Tuning a minibinder against TsaB

The target is TsaB from Balneolaceae, a subunit of the tRNA threonylcarbamoyltransferase complex: MILAFETATNICSVSFQDDGGEIHEKRTERKGSHSELLFLYVRELMKEHDFSIADLDAVLVSTGPGSYTGLRIAASAVKGMLFGLNVDVYAGNTLAGFAQSAGEGTVHAVINARRKHLYHQKFEVAGELSAVSGSEILELTEIEPMLNPGEKIIGTGIDRLHKDKLEGLEVLETRNISANALIALFNSSSGKQFFKKTTAEELESNYLSSSQVNNTSV

The starting binder has 91 residues: SESYEEEFEKLNEKASKLADKTDEALEDDDVDDDELENLLDEVVSVMGFYERYIDEFEDEEEFKELVEEMKKQVKVFSELAKRLKKRLEKN

Structure prediction before any mutation:
Amino acid sequence: MILAFETATNICSVSFQDDGGEIHEKRTERKGSHSELLFLYVRELMKEHDFSIADLDAVLVSTGPGSYTGLRIAASAVKGMLFGLNVDVYAGNTLAGFAQSAGEGTVHAVINARRKHLYHQKFEVAGELSAVSGSEILELTEIEPMLNPGEKIIGTGIDRLHKDKLEGLEVLETRNISANALIALFNSSSGKQFFKKTTAEELESNYLSSSQVNNTSV
Amino acid sequence: SESYEEEFEKLNEKASKLADKTDEALEDDDVDDDELENLLDEVVSVMGFYERYIDEFEDEEEFKELVEEMKKQVKVFSELAKRLKKRLEKN
Repeated sequence: MILAFETATNICSVSFQDDGGEIHEKRTERKGSHSELLFLYVRELMKEHDFSIADLDAVLVSTGPGSYTGLRIAASAVKGMLFGLNVDVYAGNTLAGFAQSAGEGTVHAVINARRKHLYHQKFEVAGELSAVSGSEILELTEIEPMLNPGEKIIGTGIDRLHKDKLEGLEVLETRNISANALIALFNSSSGKQFFKKTTAEELESNYLSSSQVNNTSV
Repeated sequence: SESYEEEFEKLNEKASKLADKTDEALEDDDVDDDELENLLDEVVSVMGFYERYIDEFEDEEEFKELVEEMKKQVKVFSELAKRLKKRLEKN
């Protein structure tokens, strides 16, 4: 049984995979609500599917890049719920989770950043997810030439790109962002490369601010 | 390791001290964002502890009063979290 959290944007998504492999989600897009909704969703999932936190085999947490406050809230909640338990924790690459949500094809995963920048990583999804670029903070003018017709773009800050540069792309925005994607990615044959195994106690130290994102692939 | 009574007693002591510390910080206009962020982490972590114990005991009649008290504490800490977040957004 797996529980997953995606809180890097205004989306609050909590997903549970049962022993039969079925995935169940609670999800809302609402600014400033993650601390309230996260615990509500965990309780609802536990009641509806008759499990306890101690029964979990793993917890997956999206750890960045993204909303610094939202990411810290999920990590702190997990630390509290798992204290004293021996449940495995995995810190997931947020942009890889977005790309998994986008589905088959060439995917640009982006998150709004300061000034004239977005966090960006390019992926190919062909049955499996593979990173074809590093995770970088790029200027809007650097990203626009990378976008080709028939490709997908998912995440936040897309409205800051010139509309003519988006022509022919499938623009997904935040609609498809979900903790379901973290579970699907984790269960895929190569998807664990986008996660770092950690502990609930260490999870707080893995927070990423917008200024701390590096150029390495995850 | 510890019995649930020992864990609950430690949780209540931690929660009481944290609530006092958080109220004091929210009344201090000069508190820095790093302290407010750390308090928010602790407040949310304490909410997580309570939610786990509520889950473990909510179906046990003999712990009904304890569970209701823990639910009240979650509400208190939810309000503290909202106040901390609002203060961090202002800065």

The site is a mostly helical surface of the target. F39, M46, I73, A77 and M81 offer nonpolar contact, E36, R43, K47 and R72 carry charge, and a loop contributes F83 and L85. The binder meets it mainly with helix 2, where all mutated positions lie unless noted. All structures and binding effects here are a model's predictions, not measurements. Each mutant is built on and compared with the baseline, the best design so far, and target residues are always marked as such.

1. Q: E37 forms a salt bridge with target R72, E51 lies against target F39 and pairs with R43, and E58 has no steady partner. Could you say whether the binder is predicted to attach better after E37->D + E51->R + E58->Q? A: No, less well, and no reliable pose emerges. Placing arginine opposite target R43 plausibly causes repulsion, though the other mutations may share the blame.

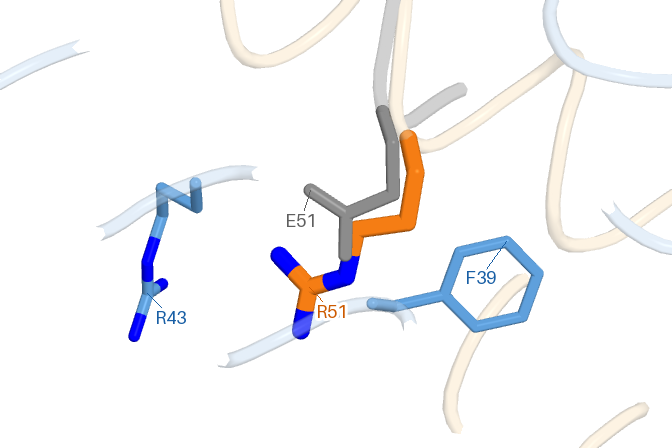
E51->R near target F39 and R43, with the old side chain gray, the new one orange and target residues blue. Dashes in these pictures mark polar contacts in a single prediction; the text follows the consensus of the predictions, so the two can differ.

2. Q: Besides the E37 salt bridge, L40 grazes target T69, and R52 rests on target L85 while hydrogen-bonding to the backbone of target M81 and F83. Suppose E37->S + L40->D + R52->E were introduced. What would happen to binding? A: It would probably weaken greatly. The model cannot place this mutant with confidence. Serine cannot form a salt bridge, and glutamate cannot donate arginine's hydrogen bonds, so either could matter.

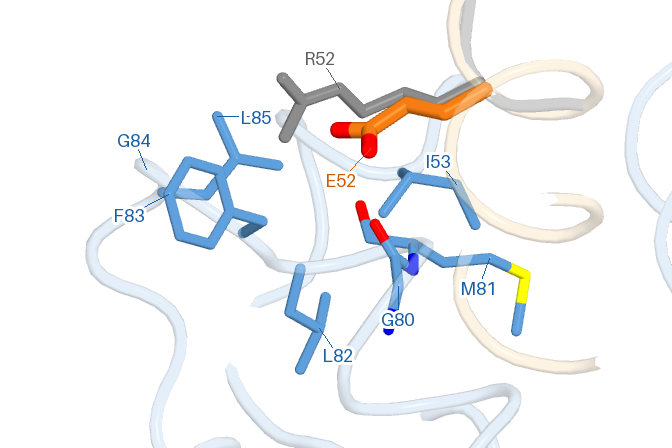
R52->E, laid onto the baseline pose, near target M81, F83 and L85.

3. Q: Y53 has no steady contact with the target. Can you tell me how predicted binding shifts, if at all, with Y53->R? A: It shifts upward, and R53 joins the baseline. The arginine finds no steady partner either, so the contacts do not explain the gain.

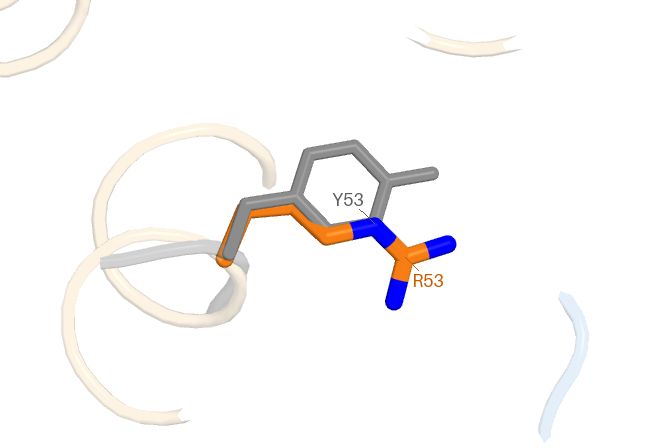
Y53->R, with no target residue close enough to be drawn.

4. Q: D55 sits against target M46. True or false: D55->R would boost predicted affinity. A: False; it drops sharply, and the pose becomes uncertain. A long, positive side chain probably suits this spot poorly, with target R43 nearby.

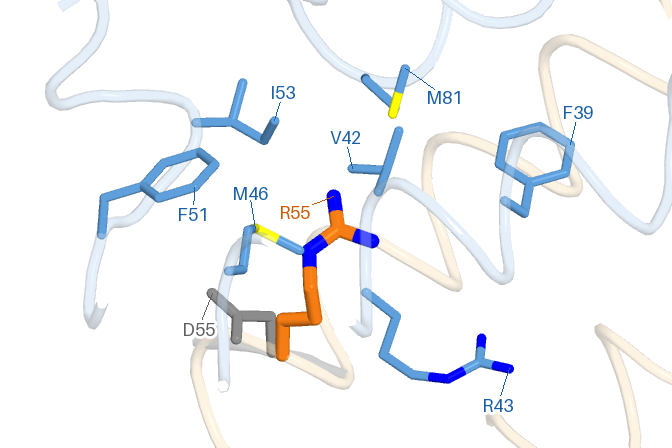
D55->R, laid onto the baseline pose, near target R43 and M46.

5. Q: V44 nestles among target F39, I73, S76 and A77. Does V44->M strengthen the modelled hold? A: No, it gets much weaker, with no dependable pose. Methionine is also nonpolar, but it may be too long for this space.

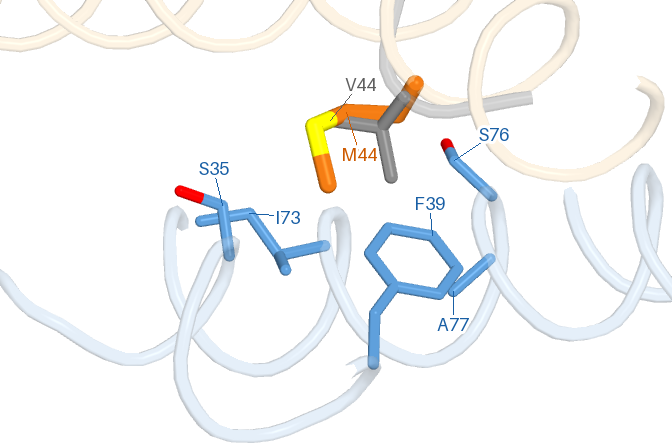
V44->M, laid onto the baseline pose, among target F39, I73, S76 and A77.

6. Q: S45 brushes target S76, K79 and G80, G48 skims target F39, A77, G80 and M81, and E58 now pairs with target K47. Is predicted binding better after S45->E + G48->D + E58->P, or not? A: It is far worse, and no convincing complex forms. Larger, charged groups probably crowd a close, largely nonpolar contact, while proline removes a salt bridge and may strain the helix.

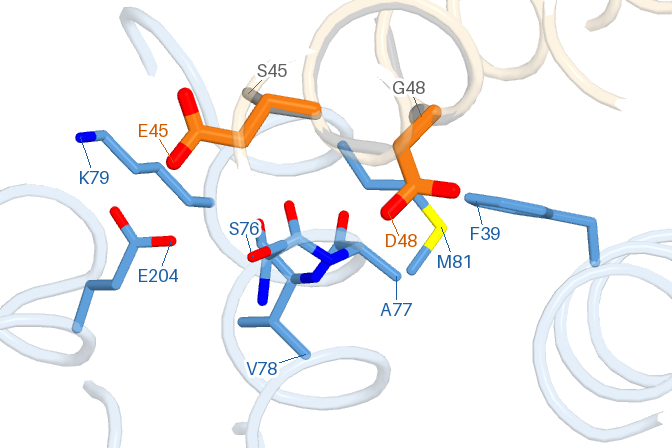
G48->D + S45->E, laid onto the baseline pose, near target F39, S76, A77, K79 and M81.

7. Q: E37 pairs with target R72, V44 lies in the patch by target F39, and R52 touches target I53, M81 and L85 while bonding to the target backbone. Could you say whether attachment is expected to improve after E37->Q + V44->I + R52->K? A: No, it is far poorer, without a trustworthy pose. Each swap looks mild, but glutamine drops a charge and lysine lacks arginine's broad hydrogen-bonding head. Their effects cannot be separated here.

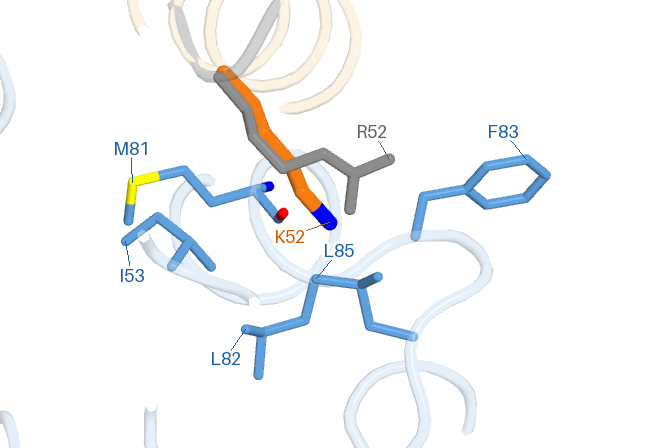
R52->K, laid onto the baseline pose, near target I53, M81, F83 and L85.

8. Q: R52 bonds to the backbone of target M81 and F83, and E58 pairs with target K47. Suppose R52->K + E58->D were introduced. What would binding do? A: It would probably weaken greatly, and the pose is again unresolved. Both charges survive, which suggests that shape or reach matters. Lysine recurs from the previous mutant but is never tested alone.

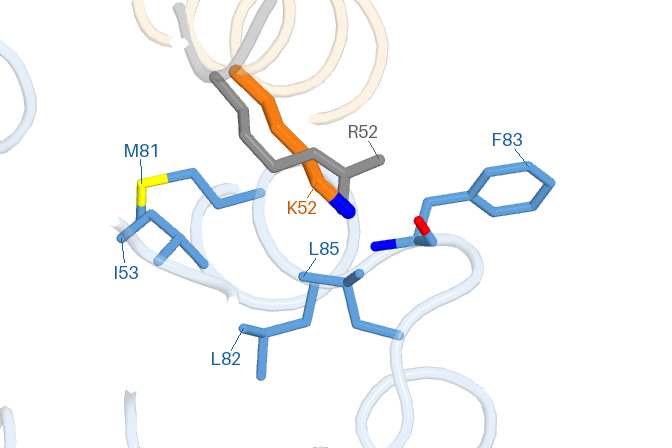
R52->K, laid onto the baseline pose, beside target M81, L82, F83 and L85.

9. Q: E51 lies on target F39 and forms a salt bridge with target R43. How does computed binding shift with E51->K? A: Steeply downward, leaving no credible pose. The reversal likely turns attraction to target R43 into repulsion, in line with the first mutant.

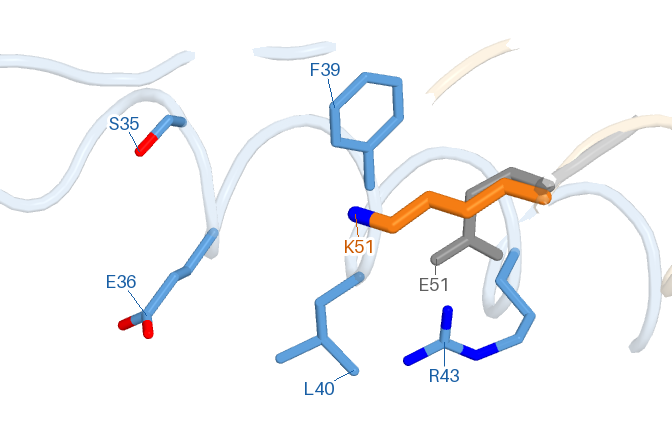
E51->K, laid onto the baseline pose, near target E36, F39 and R43.

10. Q: K10, in helix 1, has no steady target contact, and S45 lightly touches target S76, K79 and G80. True or false: K10->I + S45->A would raise predicted affinity. A: True, and both are kept. I10 has no steady partner, A45 only grazes target S76 and G80, and the E37 salt bridge to target R72 disappears. These contacts do not account for the gain, though alanine may steady the helix.

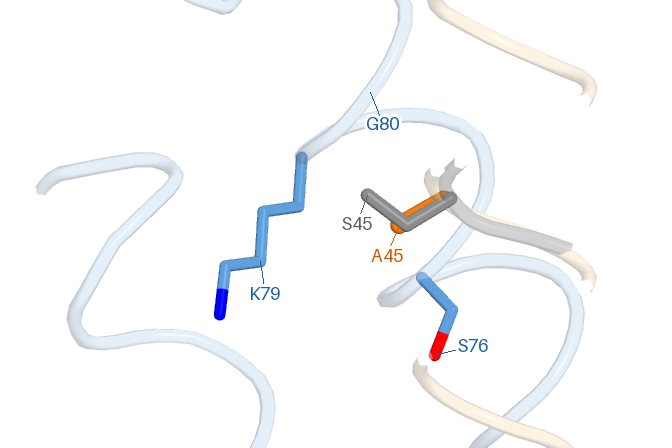
S45->A beside target S76, K79 and G80.

11. Q: D55 rests on target M46. Does D55->T strengthen the predicted hold? A: No, it stays roughly where it was, so D55 remains. Threonine rests on the same methionine, apparently an even exchange.

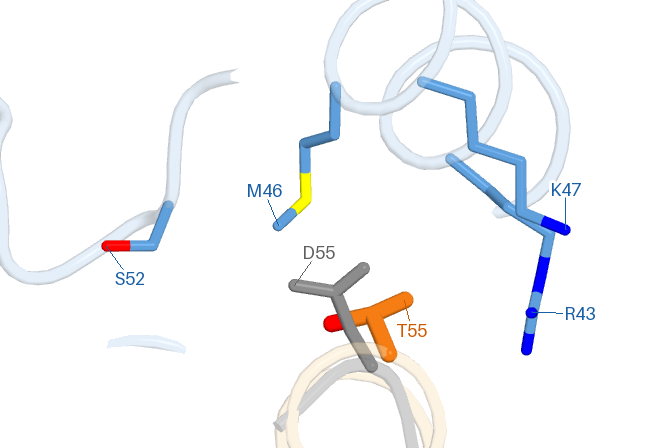
D55->T near target R43, M46, K47 and S52.

12. Q: M47 lies on target F39, R52 bonds to the backbone of target M81 and F83, and K82, in helix 3, pairs with target E36. Is modelled binding better after M47->L + R52->P + K82->N? A: Better, yes, and all three enter the baseline. The pose shifts: L47 stays on target F39, P52 meets target M46 and I53, and N82 hydrogen-bonds to target E36. R53 now reaches the backbone of target M81, F49 touches target G80, and E37 regains target R72. D55 leaves target M46, and K85 lets go of target G32. R53 seems to inherit the old role of R52 while proline supplies nonpolar contact, but no single mutation can be credited.

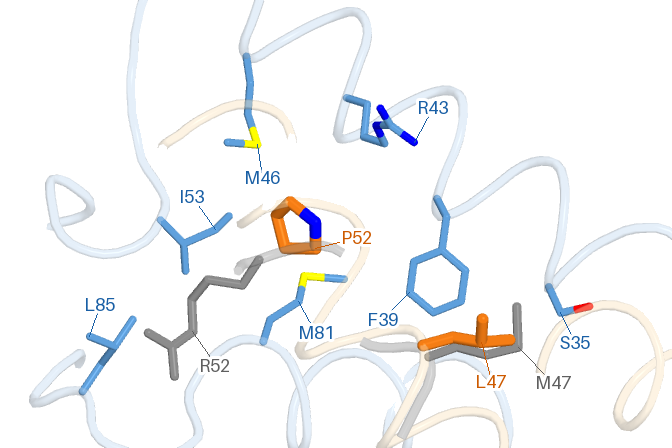
R52->P + M47->L near target F39, M46, I53 and M81.

13. Q: R53 now bonds to the backbone of target M81 and F83, I54 grazes target R43, and D55 pairs with that arginine. Could you say whether predicted attachment improves after R53->M + I54->L + D55->P? A: No, it is much worse, and the model settles on no pose. Losing the backbone bonds, losing the salt bridge or adding another proline to the helix could each contribute.

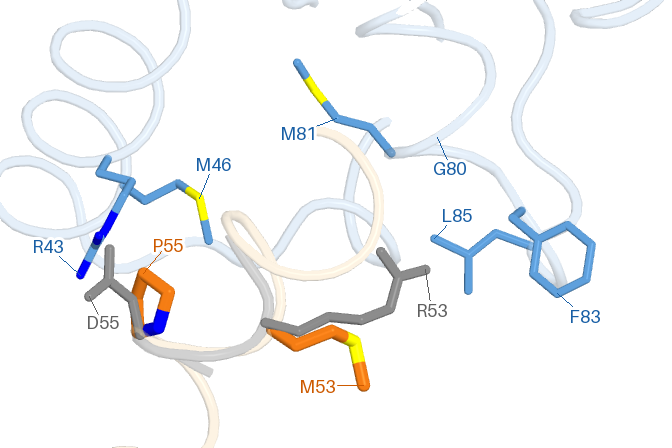
R53->M + D55->P, laid onto the baseline pose, near target R43, M46, M81 and F83.

14. Q: In helix 1, E7 brushes target F83 and G84, and I10 brushes target F83. V44 sits on target F39, S76 and A77. Suppose E7->K + I10->A + V44->I were introduced. What would happen to binding? A: Probably little change, so the baseline stands. I44 keeps valine's partners, suggesting that a slightly larger branched residue fits. K7 grazes only target G84, and A10 loses touch. D41 gains packing on target R72, while R53 loses its bond to target F83.

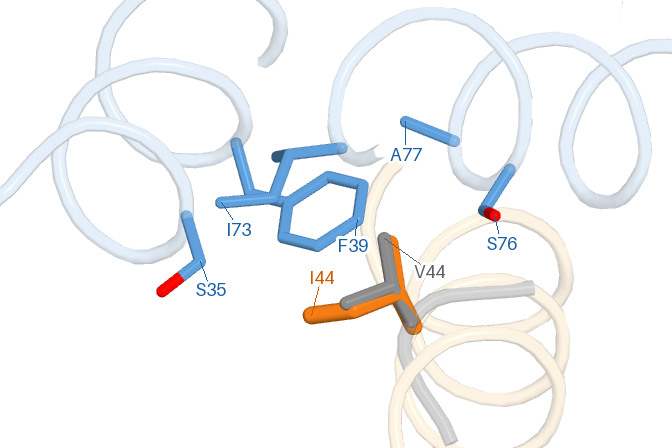
V44->I among target F39, I73, S76 and A77.

15. Q: G48 skims target F39, A77, G80 and M81. How does predicted binding shift with G48->A? A: Far downward. Alanine presses on those same residues, D41 packs against target R72, and K85 pairs with target E36. However, V44 loses target F39 and F49 loses target G80. Even a methyl group seems to wedge the surfaces apart.

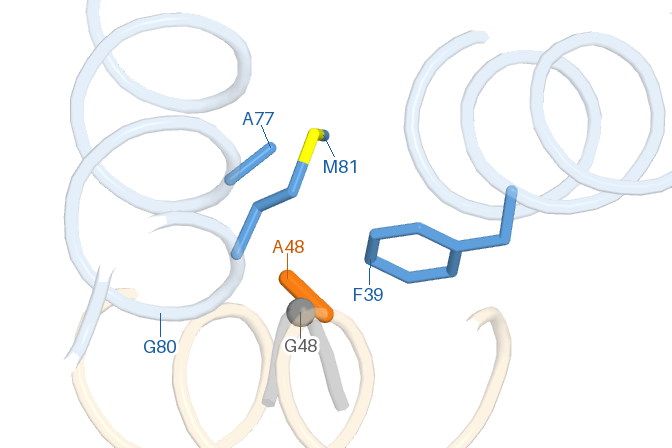
G48->A against target F39, A77, G80 and M81.

16. Q: V44 and L47 both lie against target F39, and V44 also meets target S76 and A77. True or false: V44->Y + L47->G would boost computed affinity. A: False; it falls a long way, with no reliable pose. Tyrosine probably overfills the space, while glycine removes packing and may loosen the helix.

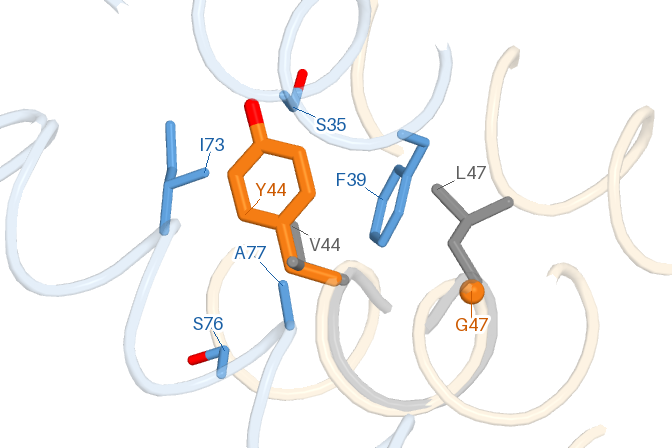
V44->Y + L47->G, laid onto the baseline pose, near target F39, I73, S76 and A77.

17. Q: In the present pose, D55 leans on target R43 and forms a salt bridge with it. Does D55->T strengthen the modelled hold here? A: Yes, and it is kept. T55 hydrogen-bonds to target R43 and packs against target R43, M46 and K47, while E58 gains a salt bridge to target K47. The shifted pose likely lets threonine use both its hydroxyl and its methyl, which would explain why the same mutation was neutral earlier.

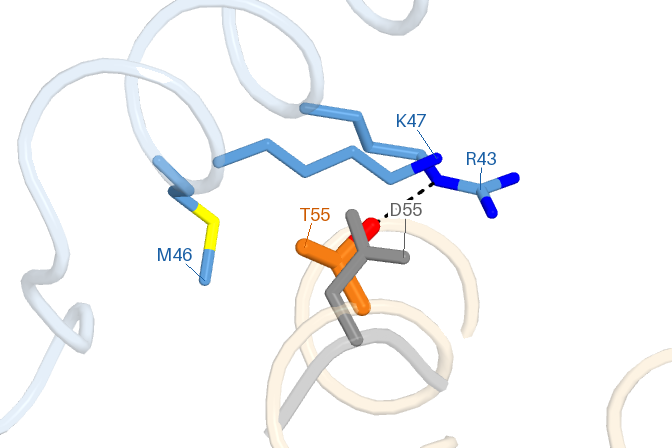
D55->T against target R43, M46 and K47.

18. Q: E51 lies on target F39 and R43, holding the latter by a salt bridge and a backbone hydrogen bond. Is predicted binding better after E51->D? A: Not better; it is about unchanged, so E51 stays. D51 keeps the packing and salt bridge but not the hydrogen bond, and I54 and T55 lose target R43. Charge appears to matter more here than length.

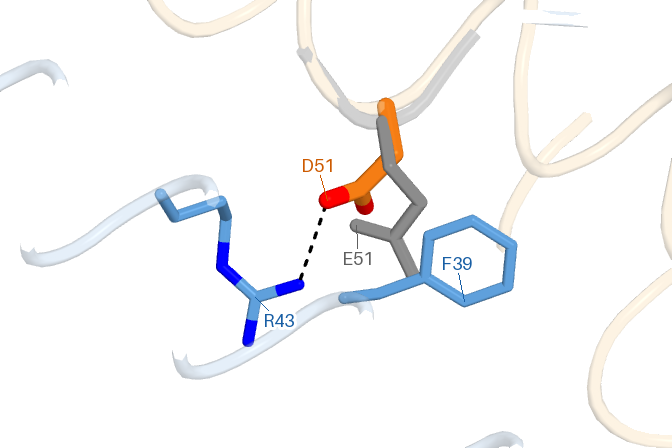
E51->D beside target F39 and R43.

The best design is mutant 17, which carries K10->I + S45->A + M47->L + R52->P + Y53->R + D55->T + K82->N. It has a confidently modelled interface and is predicted to bind far better than the start: SESYEEEFEILNEKASKLADKTDEALEDDDVDDDELENLLDEVVAVLGFYEPRITEFEDEEEFKELVEEMKKQVKVFSELANRLKKRLEKN

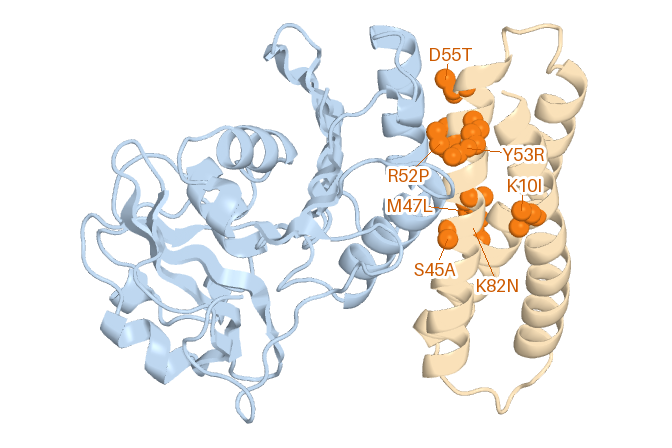
The final complex, with the target pale blue, the binder pale orange and side chains that differ from the start as orange spheres.

For this target, the predictions favor a helix with a closely fitting nonpolar center. That means valine or isoleucine at binder position 44, leucine or methionine at 47 against target F39, and F49 against target F83. Position 48 needs glycine, whose backbone bonds with target M81 in the final complex. P52 lies on target M46 and I53, with R53 alongside to reach the backbone of target M81 and F83.

Around this center, the predictions favor acidic residues facing the target's positive charges: E37 and D41 at target R72, glutamate or aspartate at 51 by target R43, and E58 at target R43 and K47. Threonine suits 55 in the final pose. They disfavor long or bulky residues at 44, even alanine at 48, and positive charge at 51 or 55.